# Antibody swaps against a Nocardia PE family protein

The target is a PE family protein from Nocardia, or possibly one domain of it.

Target sequence: MGIDTNASVGGESSEIRFDSVAAINAAAQLDALAQRLENDLRLEQHTLAPAPAGSDAVSVRAAQTLTAVGESFQRNMIDGVLELRKIAANLRAQSDRVVRNEETSADEFRSRNV

Starting antibody Fv, numbered sequentially along each chain: VH: QVQLQESGPGLVKPSETLSLTCSVSGAFVIFYTWIWIRQPAGKGLEWIGRFLLADSIDYNPSLRSRVTMSVDTSKNQFSLKLTSVTAADTAVYYCARAALFDPGDDTATYWGQGTLVTVSS VL: DIQMTQSPATLSASVGDRVSITCRASQSISNYLAWYQQKPGKAPKLLIYKASNLPSGVPSRFSGSGSGSEFTLTISSLQPDDFAIYYCQQTRSSPYTFGQGTKVEIK

This is the structural model for those sequences.
């Protein structure tokens, strides 16, 4: 859920004013963070399924356990990157909606005064 | 390096379903906007649709009743289905990736090589 | 849908010429316009995004200008490698429509 994009005329301190420039900057920062985390995931791919240290049952069991932990970590990282991307996209969508509404209001004002 | 490769049958009979897959390497498919674009022989480009995150799918209204896009995260693949095809659906089909999650940033920065699909009896 | 109209449909020019291609939108698209170059048998290649930005690796002889509903792609000094078809695309509002293309031919 994004920030309310409607400014209340004559409203009190309970209203939240949307700053489109700050939202775009925040979205860019979130995308930069998401990109860095994705790169970290890519660098660590080979460590997610380690080979057994030996062929004995203990070494094979240890490799299986490490693989399961690595898969859980990968899922958590993917979910985190996806959430960062969704937040950034939502901020951009809210910024675009606010800009479009301001353009419409300005156009309606000009139309009435011409 | 981000690489995209389309695959699927080159020939489809009229009224059947066209199915294409875009295999992605160098990027996780779930993190980006994925796009299908087609080009009939000697003609211009037609945007088919885009997939942004699991819940954000837009289709060209001219194809909306016949088109489905999906993602397979385990295979890192992005897919297109187009039902009830006719000769008018004969085209080169491209998959593409947009550069960023930004309004108006659904520009196709990385493209597959394209695959020709012919609809013929 | 937003209709994108390119002109001219075909442009014949010599190496070294300054050439311009115009793209007009049926309604305002702010600066959400991209230009692509396509050579025969190849996939399109992005030249310009957001009306005027050049991706890394695109020669500086390419430039884009315009906002609102009218946009121009300019090649300041045409090279043999620039013989291709050029497409504009709006990315303001879905469906993200393309212009019909402009073929640049060497005279």
């Amino acid at each position: 859920m994004g920030i309310d994009t409607n400014a209340s005329v004559g409203g009190e301190s309970s209203e939240i004013r949307f700053d489109s420039v700050a939202a775009i900057n925040a979205a860019a920062q979130l995308d930069a963070l998401a990109q860095r985390l994705e790169n970290d995931l890519r660098l660590e791919q080979h460590t997610l399924a380690p080979a057994p240290a030996g062929s004995d049952a203990v070494s094979v069991r240890a490799a299986q356990t490490l693989t399961a932990v690595g898969e859980s970590f990968q899922r958590n990282m993917i979910d985190g990157v996806l959430e960062l991307r969704k937040i950034a996209a939502n901020l951009r969508a809210q910024s675009d909606r606010v800009v479009r509404n301001e353009e419409t209001s300005a156009d309606e004002f000009r139309s009435r005064n011409v | 390096q981000v690489q995209l490769q389309e695959s699927g049958p080159g020939l489809v009979k009229p009224s059947e379903t066209l199915s294409l897959t875009c295999s992605v390497s160098g990027a996780f498919v779930i993190f980006y906007t994925w796009i299908w674009i087609r080009q009939p022989a000697g003609k211009g480009l037609e945007w088919i649709g885009r997939f942004l995150l699991a819940d954000s799918i837009d289709y060209n209204p001219s194809l909306r009743s016949r088109v489905t896009m999906s993602v397979d995260t385990s295979k890192n693949q992005f897919s297109l289905k187009l039902t009830s095809v006719t000769a008018a659906d004969t085209a080169v089909y491209y998959c593409a990736r947009a550069a960023l999650f930004d309004p108006g940033d659904d520009t196709a920065t990385y493209w597959g090589q394209g695959t020709l699909v012919t609809v013929s009896s | 849908d937003i209709q994108m109209t390119q002109s001219p449909a075909t442009l014949s020019a010599s190496v070294g010429d300054r050439v311009s291609i115009t793209c007009r939108a049926s309604q305002s698209i702010s600066n959400y316009l991209a230009w692509y170059q396509q050579k025969p048998g190849k996939a399109p290649k992005l030249l310009i995004y957001k009306a005027s930005n050049l991706p890394s690796g695109v020669p500086s002889r390419f430039s884009g200008s315009g906002s609102g509903s009218e946009f121009t792609l300019t090649i300041s000094s045409l090279q043999p490698d620039d013989f291709a078809i050029y497409y504009c695309q709006q990315t303001r509002s879905s469906p993200y429509t393309f212009g019909q293309g402009t073929k640049v031919e060497i005279k």

All structures and binding effects here are model predictions, so experiments might show something different.

## Heavy-chain Tyr32→Ala

Problem: Is heavy-chain Tyr32→Ala, in CDR-H1, predicted to make this binder stickier to the target?

Solution: No, less sticky. The swap removes an aromatic ring and its hydroxyl, but neither version docks reliably, so contacts cannot explain the loss. The starting design remains the parent sequence, the best so far and the basis for the next mutant.

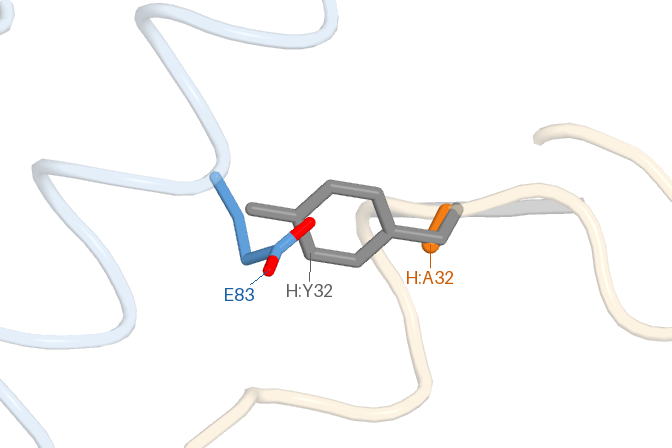
Heavy-chain Tyr32→Ala with target Glu83, the old binder overlaid on the new pose, showing the old side chain in gray, the new in orange and target residues in blue. Each close-up shows one of several predicted models, with close polar atoms joined by dashes; the text counts only contacts that most of the models share.

## Heavy-chain Phe31→His + Pro103→Gly + light-chain Arg92→Tyr + Ser93→Asp

Problem: Is binding predicted to be better with these swaps in CDR-H1, CDR-H3 and CDR-L3?

Solution: No, worse. The binder's placement stays uncertain, and no single swap can be blamed. The set is discarded.

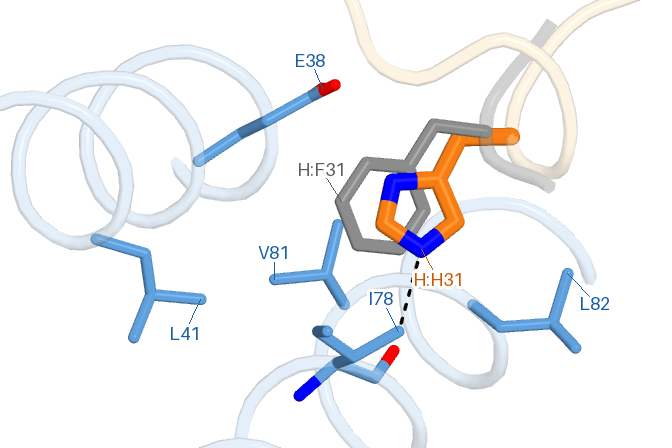
Heavy-chain Phe31→His with target Glu38, Leu41, Ile78, Val81 and Leu82.

## Heavy-chain Phe31→Pro

Problem: How does heavy-chain Phe31→Pro affect predicted recognition of the target?

Solution: Recognition suffers. Proline removes the ring and constrains the CDR-H1 backbone, though without a dependable pose the cause is unclear. Phe31 stays.

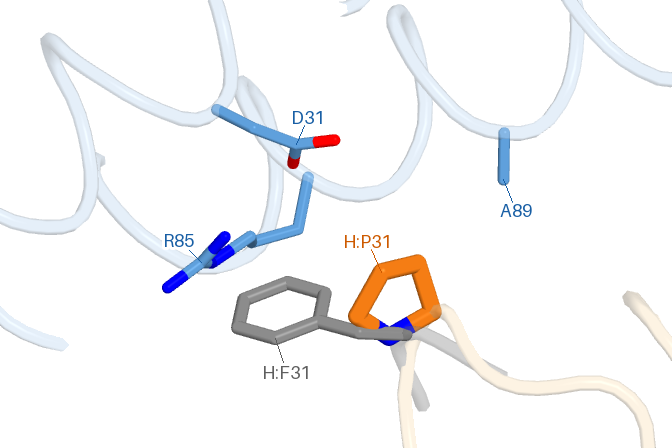
Heavy-chain Phe31→Pro with target Asp31, Arg85 and Ala89, the old binder overlaid on the new pose.

## Heavy-chain Phe31→Tyr

Problem: Up, down or flat: where does heavy-chain Phe31→Tyr send predicted binding?

Solution: Down. Tyrosine only adds a hydroxyl, and there are no trustworthy contacts to show why that hurts. The swap is dropped.

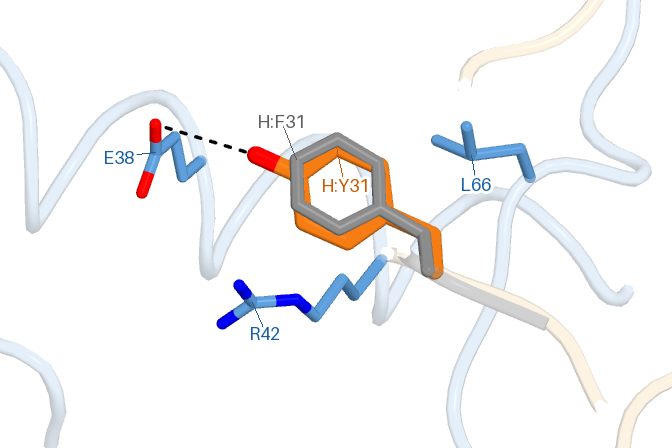
Heavy-chain Phe31→Tyr with target Glu38, Arg42 and Leu66, the old binder overlaid on the new pose.

## Heavy-chain Phe28→Arg + Tyr32→Thr + Leu53→Ile + Phe101→Gln

Problem: Are these swaps, spanning all three heavy-chain CDRs, expected to make the binder stickier?

Solution: No, less sticky. Three aromatic side chains become polar or charged at once, but docking remains unresolved and the effects cannot be separated. None is kept.

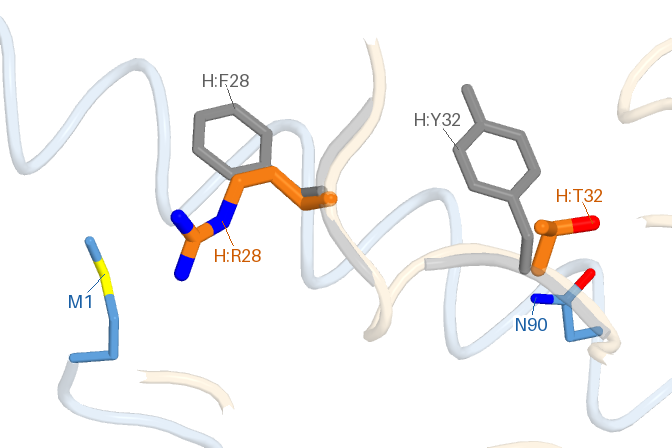
Heavy-chain Phe28→Arg + Tyr32→Thr with target Met1 and Asn90, the old binder overlaid on the new pose.

## Light-chain Arg92→Glu

Problem: Is the binder predicted to bind better with light-chain Arg92→Glu, in CDR-L3?

Solution: No, about the same. Reversing the charge leaves the binder's position undetermined, so it reveals little about this residue's partners. The parent sequence stands.

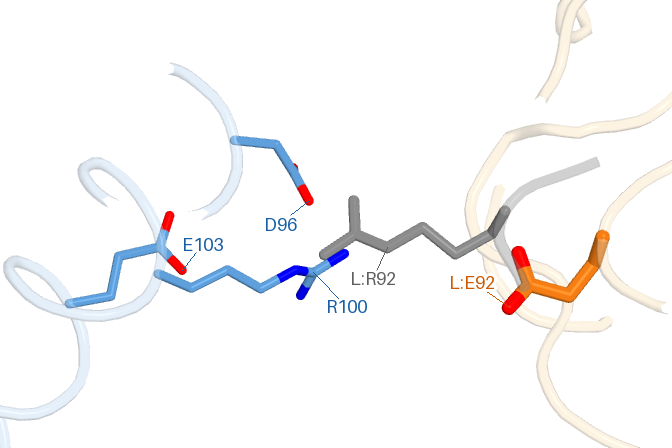
Light-chain Arg92→Glu with target Asp96, Arg100 and Glu103.

## Heavy-chain Ala27→Pro

Problem: What does heavy-chain Ala27→Pro do to modelled recognition?

Solution: Recognition suffers. Proline may restrict CDR-H1 unfavorably, although no reliable structure supports that inference. Ala27 stays.

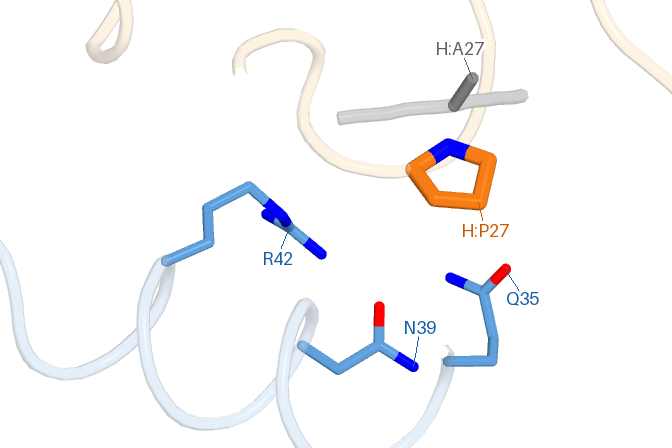
Heavy-chain Ala27→Pro with target Gln35, Asn39 and Arg42, the old binder overlaid on the new pose.

## Heavy-chain Pro103→Gly

Problem: Up, down or flat: how does heavy-chain Pro103→Gly alone affect predicted binding?

Solution: Up, by a large margin. The binder now settles into a defined pose against the target's helices. Gly103 itself only grazes target Asp96, so the benefit probably comes from freeing CDR-H3 to take a shape that proline prevents. The same swap was not enough when accompanied by three others earlier. This mutant becomes the parent sequence.

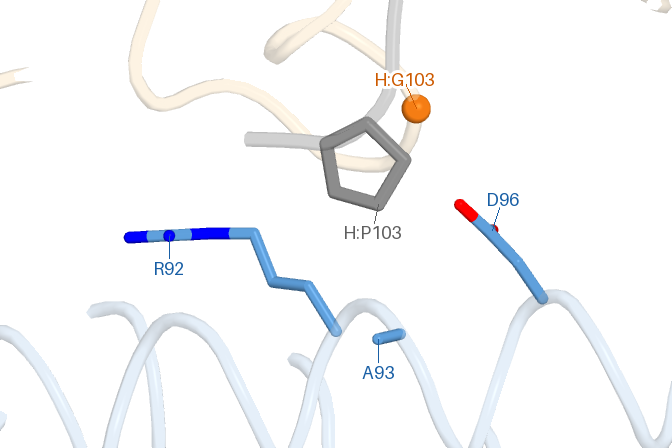
Heavy-chain Pro103→Gly with target Arg92, Ala93 and Asp96.

## Heavy-chain Tyr32→Met + Leu100→Ile + Gly103→Pro + light-chain Arg92→Leu

Problem: Is this combination predicted to make the binder stickier?

Solution: No, far less sticky, and the defined pose disappears. In the parent sequence, heavy-chain Tyr32 hydrogen-bonds to target Gln35, Glu38 and Arg85, and the heavy-chain Leu100 backbone to target Arg92. Light-chain Arg92 forms a salt bridge with target Glu103 and a backbone hydrogen bond to target Arg100, despite their like charges. Restoring proline and losing tyrosine are both plausible culprits, but neither is isolated here. The set is discarded.

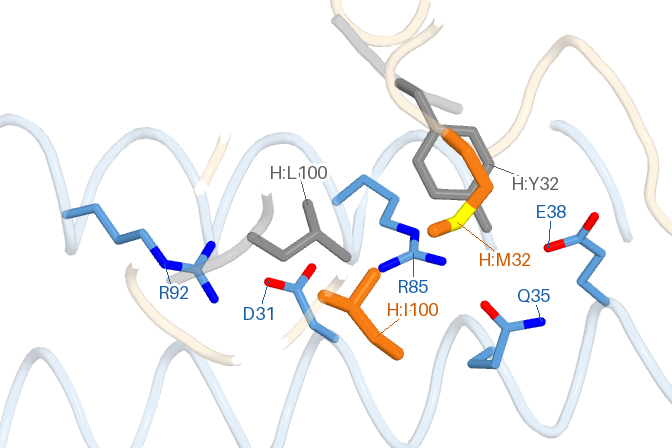
Heavy-chain Tyr32→Met + Leu100→Ile with target Asp31, Gln35, Glu38, Arg85 and Arg92.

## Heavy-chain Phe31→Leu

Problem: Is the binder expected to bind better with heavy-chain Phe31→Leu?

Solution: Yes, better. Leucine keeps phenylalanine's contacts with target Glu38, Ile78, Val81 and Leu82, while heavy-chain Phe28 gains contact with target Ile78. A smaller nonpolar side chain may fit this largely hydrophobic patch more comfortably and let its neighbor settle. Leu31 joins the parent sequence.

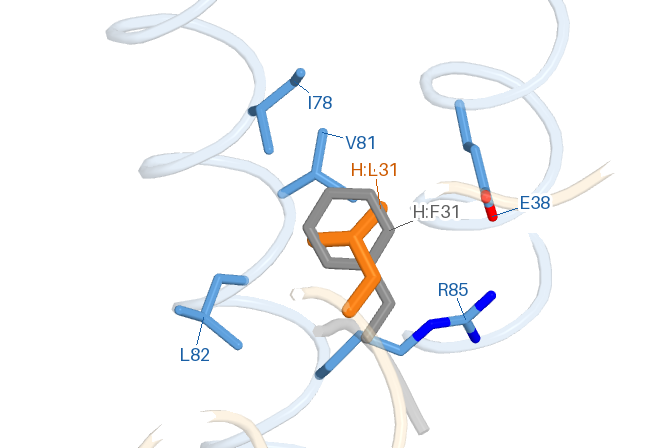
Heavy-chain Phe31→Leu with target Glu38, Ile78, Val81, Leu82 and Arg85.

## Heavy-chain Tyr32→Glu

Problem: How does heavy-chain Tyr32→Glu change predicted recognition?

Solution: Recognition suffers badly. Tyrosine lies against target Glu38 and Arg85 and hydrogen-bonds to both; with glutamate, the binder no longer docks convincingly. Negative charge near target Glu38 may contribute, but neutral alanine also fared worse, which suggests that the ring and its hydroxyl matter. Tyr32 stays.

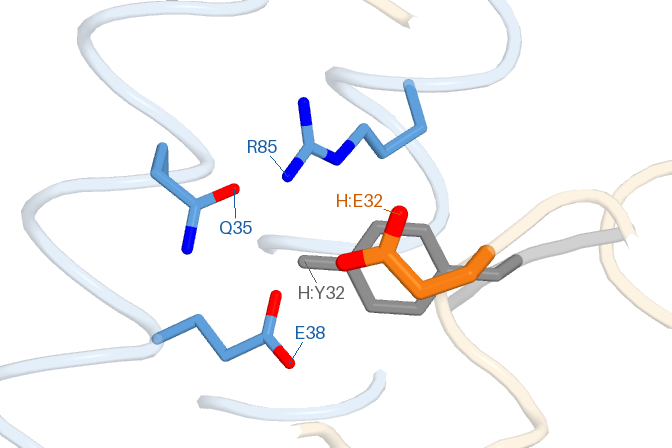
Heavy-chain Tyr32→Glu with target Gln35, Glu38 and Arg85.

## Light-chain Asn31→Ser

Problem: Up, down or flat: what does light-chain Asn31→Ser, in CDR-L1, do to computed binding?

Solution: Flat. Neither small polar residue touches the target consistently, which probably explains the indifference. The swap is not adopted.

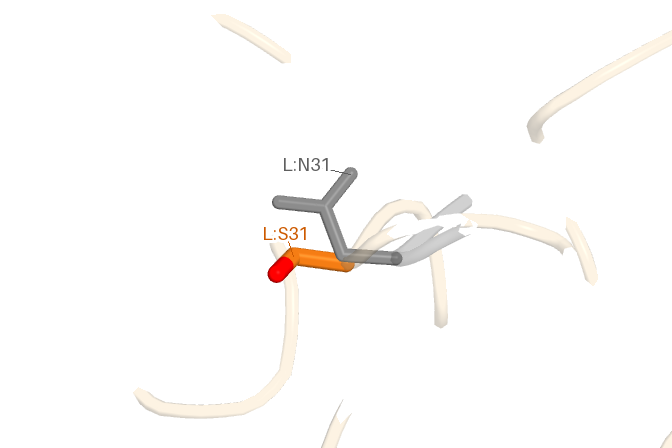
Light-chain Asn31→Ser, with no target residue near enough to draw.

## Heavy-chain Leu100→Thr + Asp105→Glu + light-chain Ser30→Gly + Arg92→Trp

Problem: Are these swaps in CDR-H3, CDR-L1 and CDR-L3 predicted to make the binder stickier?

Solution: Yes, stickier. Heavy-chain Thr100 makes a backbone hydrogen bond to target Arg92, which leucine only brushes in the parent sequence. Heavy-chain Glu105 keeps aspartate's salt bridge to that arginine and also rests against it. Light-chain Gly30, like serine, just skims target Glu103.

Light-chain Trp92 removes a positive charge beside target Arg100, makes a backbone hydrogen bond to it, and lies against both it and target Glu103. An aromatic ring plausibly suits an arginine neighbor better than another arginine does. Nearby, light-chain Ser28 gains a hydrogen bond to target Asp107, and light-chain Tyr32 meets target Val99. No swap can take sole credit, and all four enter the parent sequence.

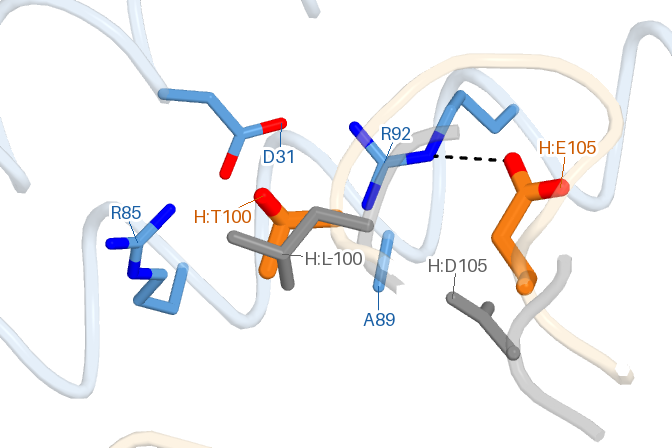
Heavy-chain Leu100→Thr + Asp105→Glu with target Asp31, Arg85, Ala89 and Arg92.

## Heavy-chain Asp55→Glu

Problem: Is binding predicted to be better with heavy-chain Asp55→Glu, in CDR-H2?

Solution: No, about the same. Aspartate hardly reaches target Lys86, whereas the longer glutamate contacts it and forms a salt bridge. That pairing may only repay the cost of displacing water and ordering two flexible side chains. Asp55 stays.

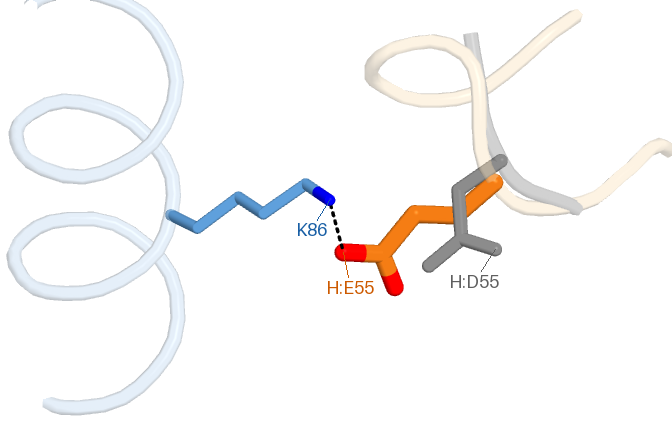
Heavy-chain Asp55→Glu with target Lys86.

## Heavy-chain Gly26→Asp + Phe28→Leu + Tyr32→His + Asp102→Tyr

Problem: How do these CDR-H1 and CDR-H3 swaps affect modelled recognition?

Solution: Recognition looks essentially the same. On the heavy chain, Asp26 trades a backbone hydrogen bond to target Arg42 for a salt bridge, and Tyr102 extends its contact from target Ile24 to target Arg92, Ser95 and Asp96. However, Leu28 loses target Leu41 and Gln45, and His32 keeps target Glu38 but loses target Gln35 and Arg85. Light-chain Trp92 also slips off target Glu103. Gains and losses may cancel, and the parent sequence is retained.

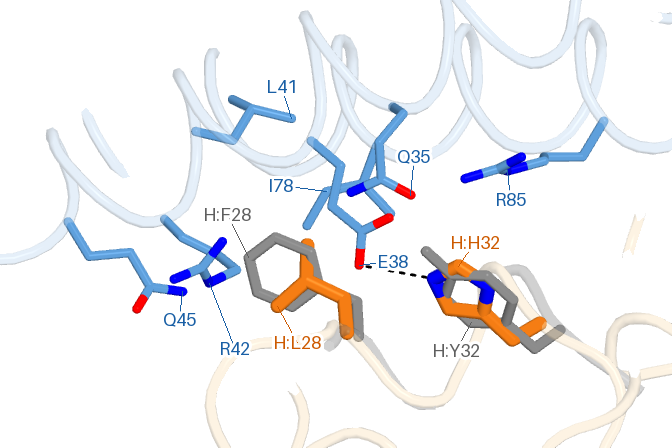
Heavy-chain Phe28→Leu + Tyr32→His with target Gln35, Glu38, Leu41, Arg42, Gln45, Ile78 and Arg85.

## Heavy-chain Glu105→Asp

Problem: Up, down or flat: how does heavy-chain Glu105→Asp affect predicted binding?

Solution: Flat. Both acids lie against target Arg92 and form a salt bridge with it, although heavy-chain Phe28 loses touch with target Gln45 in the mutant. This reversal suggests that the extra length contributed little to the earlier four-swap gain. Glu105 stays.

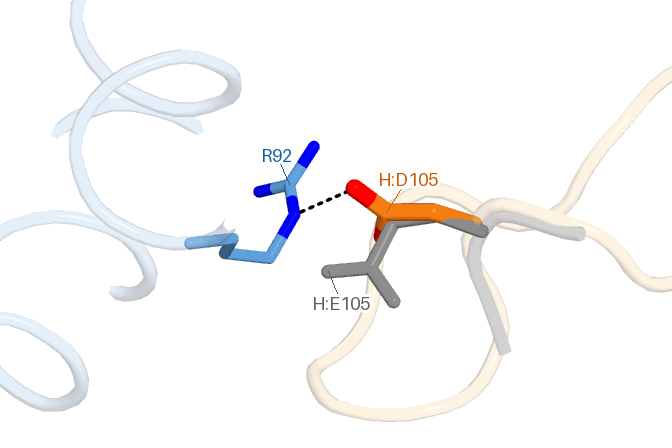
Heavy-chain Glu105→Asp with target Arg92.

## Heavy-chain Leu31→Ala

Problem: Is heavy-chain Leu31→Ala expected to make the binder stickier?

Solution: No, less sticky. Leucine nestles against target Glu38, Val81 and Leu82, whereas alanine only grazes target Val81, Leu82 and Arg85. Heavy-chain Phe28 also loses target Gln45. Alanine seems too small to fill the patch, so Leu31 stays.

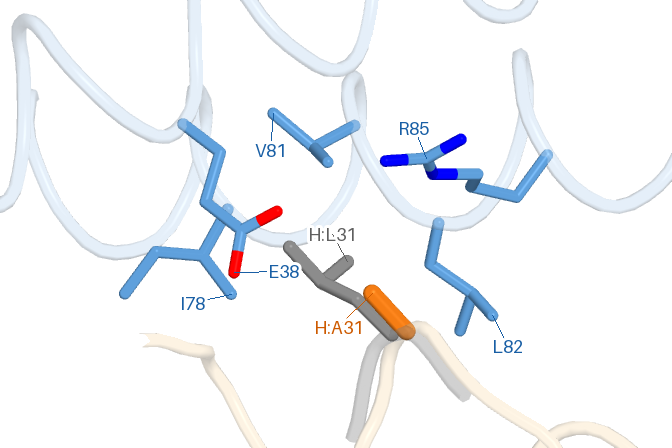
Heavy-chain Leu31→Ala with target Glu38, Ile78, Val81, Leu82 and Arg85.

## The best design and what this target wants

The best design carries heavy-chain Phe31→Leu + Leu100→Thr + Pro103→Gly + Asp105→Glu and light-chain Ser30→Gly + Arg92→Trp. It is predicted to bind far better than the start, with a well-defined interface.

Final sequence: VH: QVQLQESGPGLVKPSETLSLTCSVSGAFVILYTWIWIRQPAGKGLEWIGRFLLADSIDYNPSLRSRVTMSVDTSKNQFSLKLTSVTAADTAVYYCARAATFDGGEDTATYWGQGTLVTVSS VL: DIQMTQSPATLSASVGDRVSITCRASQSIGNYLAWYQQKPGKAPKLLIYKASNLPSGVPSRFSGSGSGSEFTLTISSLQPDDFAIYYCQQTWSSPYTFGQGTKVEIK

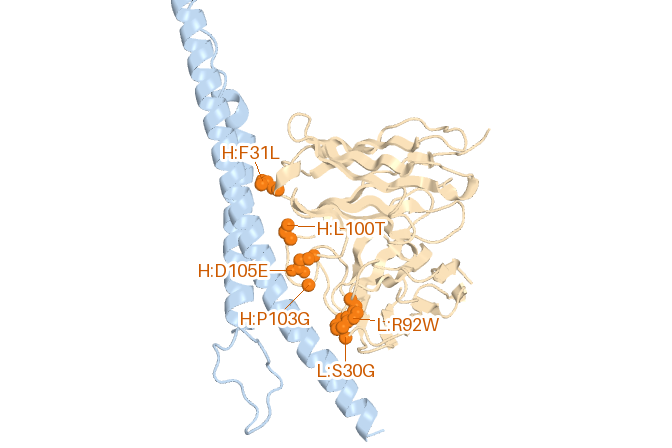
The whole final complex, with the target in pale blue, the binder in pale orange and side chains that differ from the start as orange spheres.

The predictions favor a CDR-H1 that covers the helical surface around target Glu38, Ile78, Val81 and Leu82. Heavy-chain position 31 does best with medium nonpolar bulk: leucine beats phenylalanine and alanine. Heavy-chain Phe28 adds broad contact, while heavy-chain Ile30 and Leu53 also cover target Leu82. Heavy-chain position 32 favors tyrosine, which hydrogen-bonds to target Gln35, Glu38 and Arg85; histidine is tolerated in combination with other swaps.

In CDR-H3, the predictions strongly favor glycine over proline at heavy-chain position 103. Target Arg92 is met by the backbone of heavy-chain Thr100 and by either acid at heavy-chain position 105. The favored light chain sets aromatic Tyr32 and Trp92 against the stretch from target Asp96 to Glu103, although tryptophan's benefit is never isolated.

The predictions argue against proline at heavy-chain positions 27, 31 and 103, tyrosine or alanine at heavy-chain position 31, and alanine or glutamate at heavy-chain position 32. Several of those comparisons involve uncertain poses, so the firmest advice is to keep heavy-chain Gly103, Tyr32 and Leu31.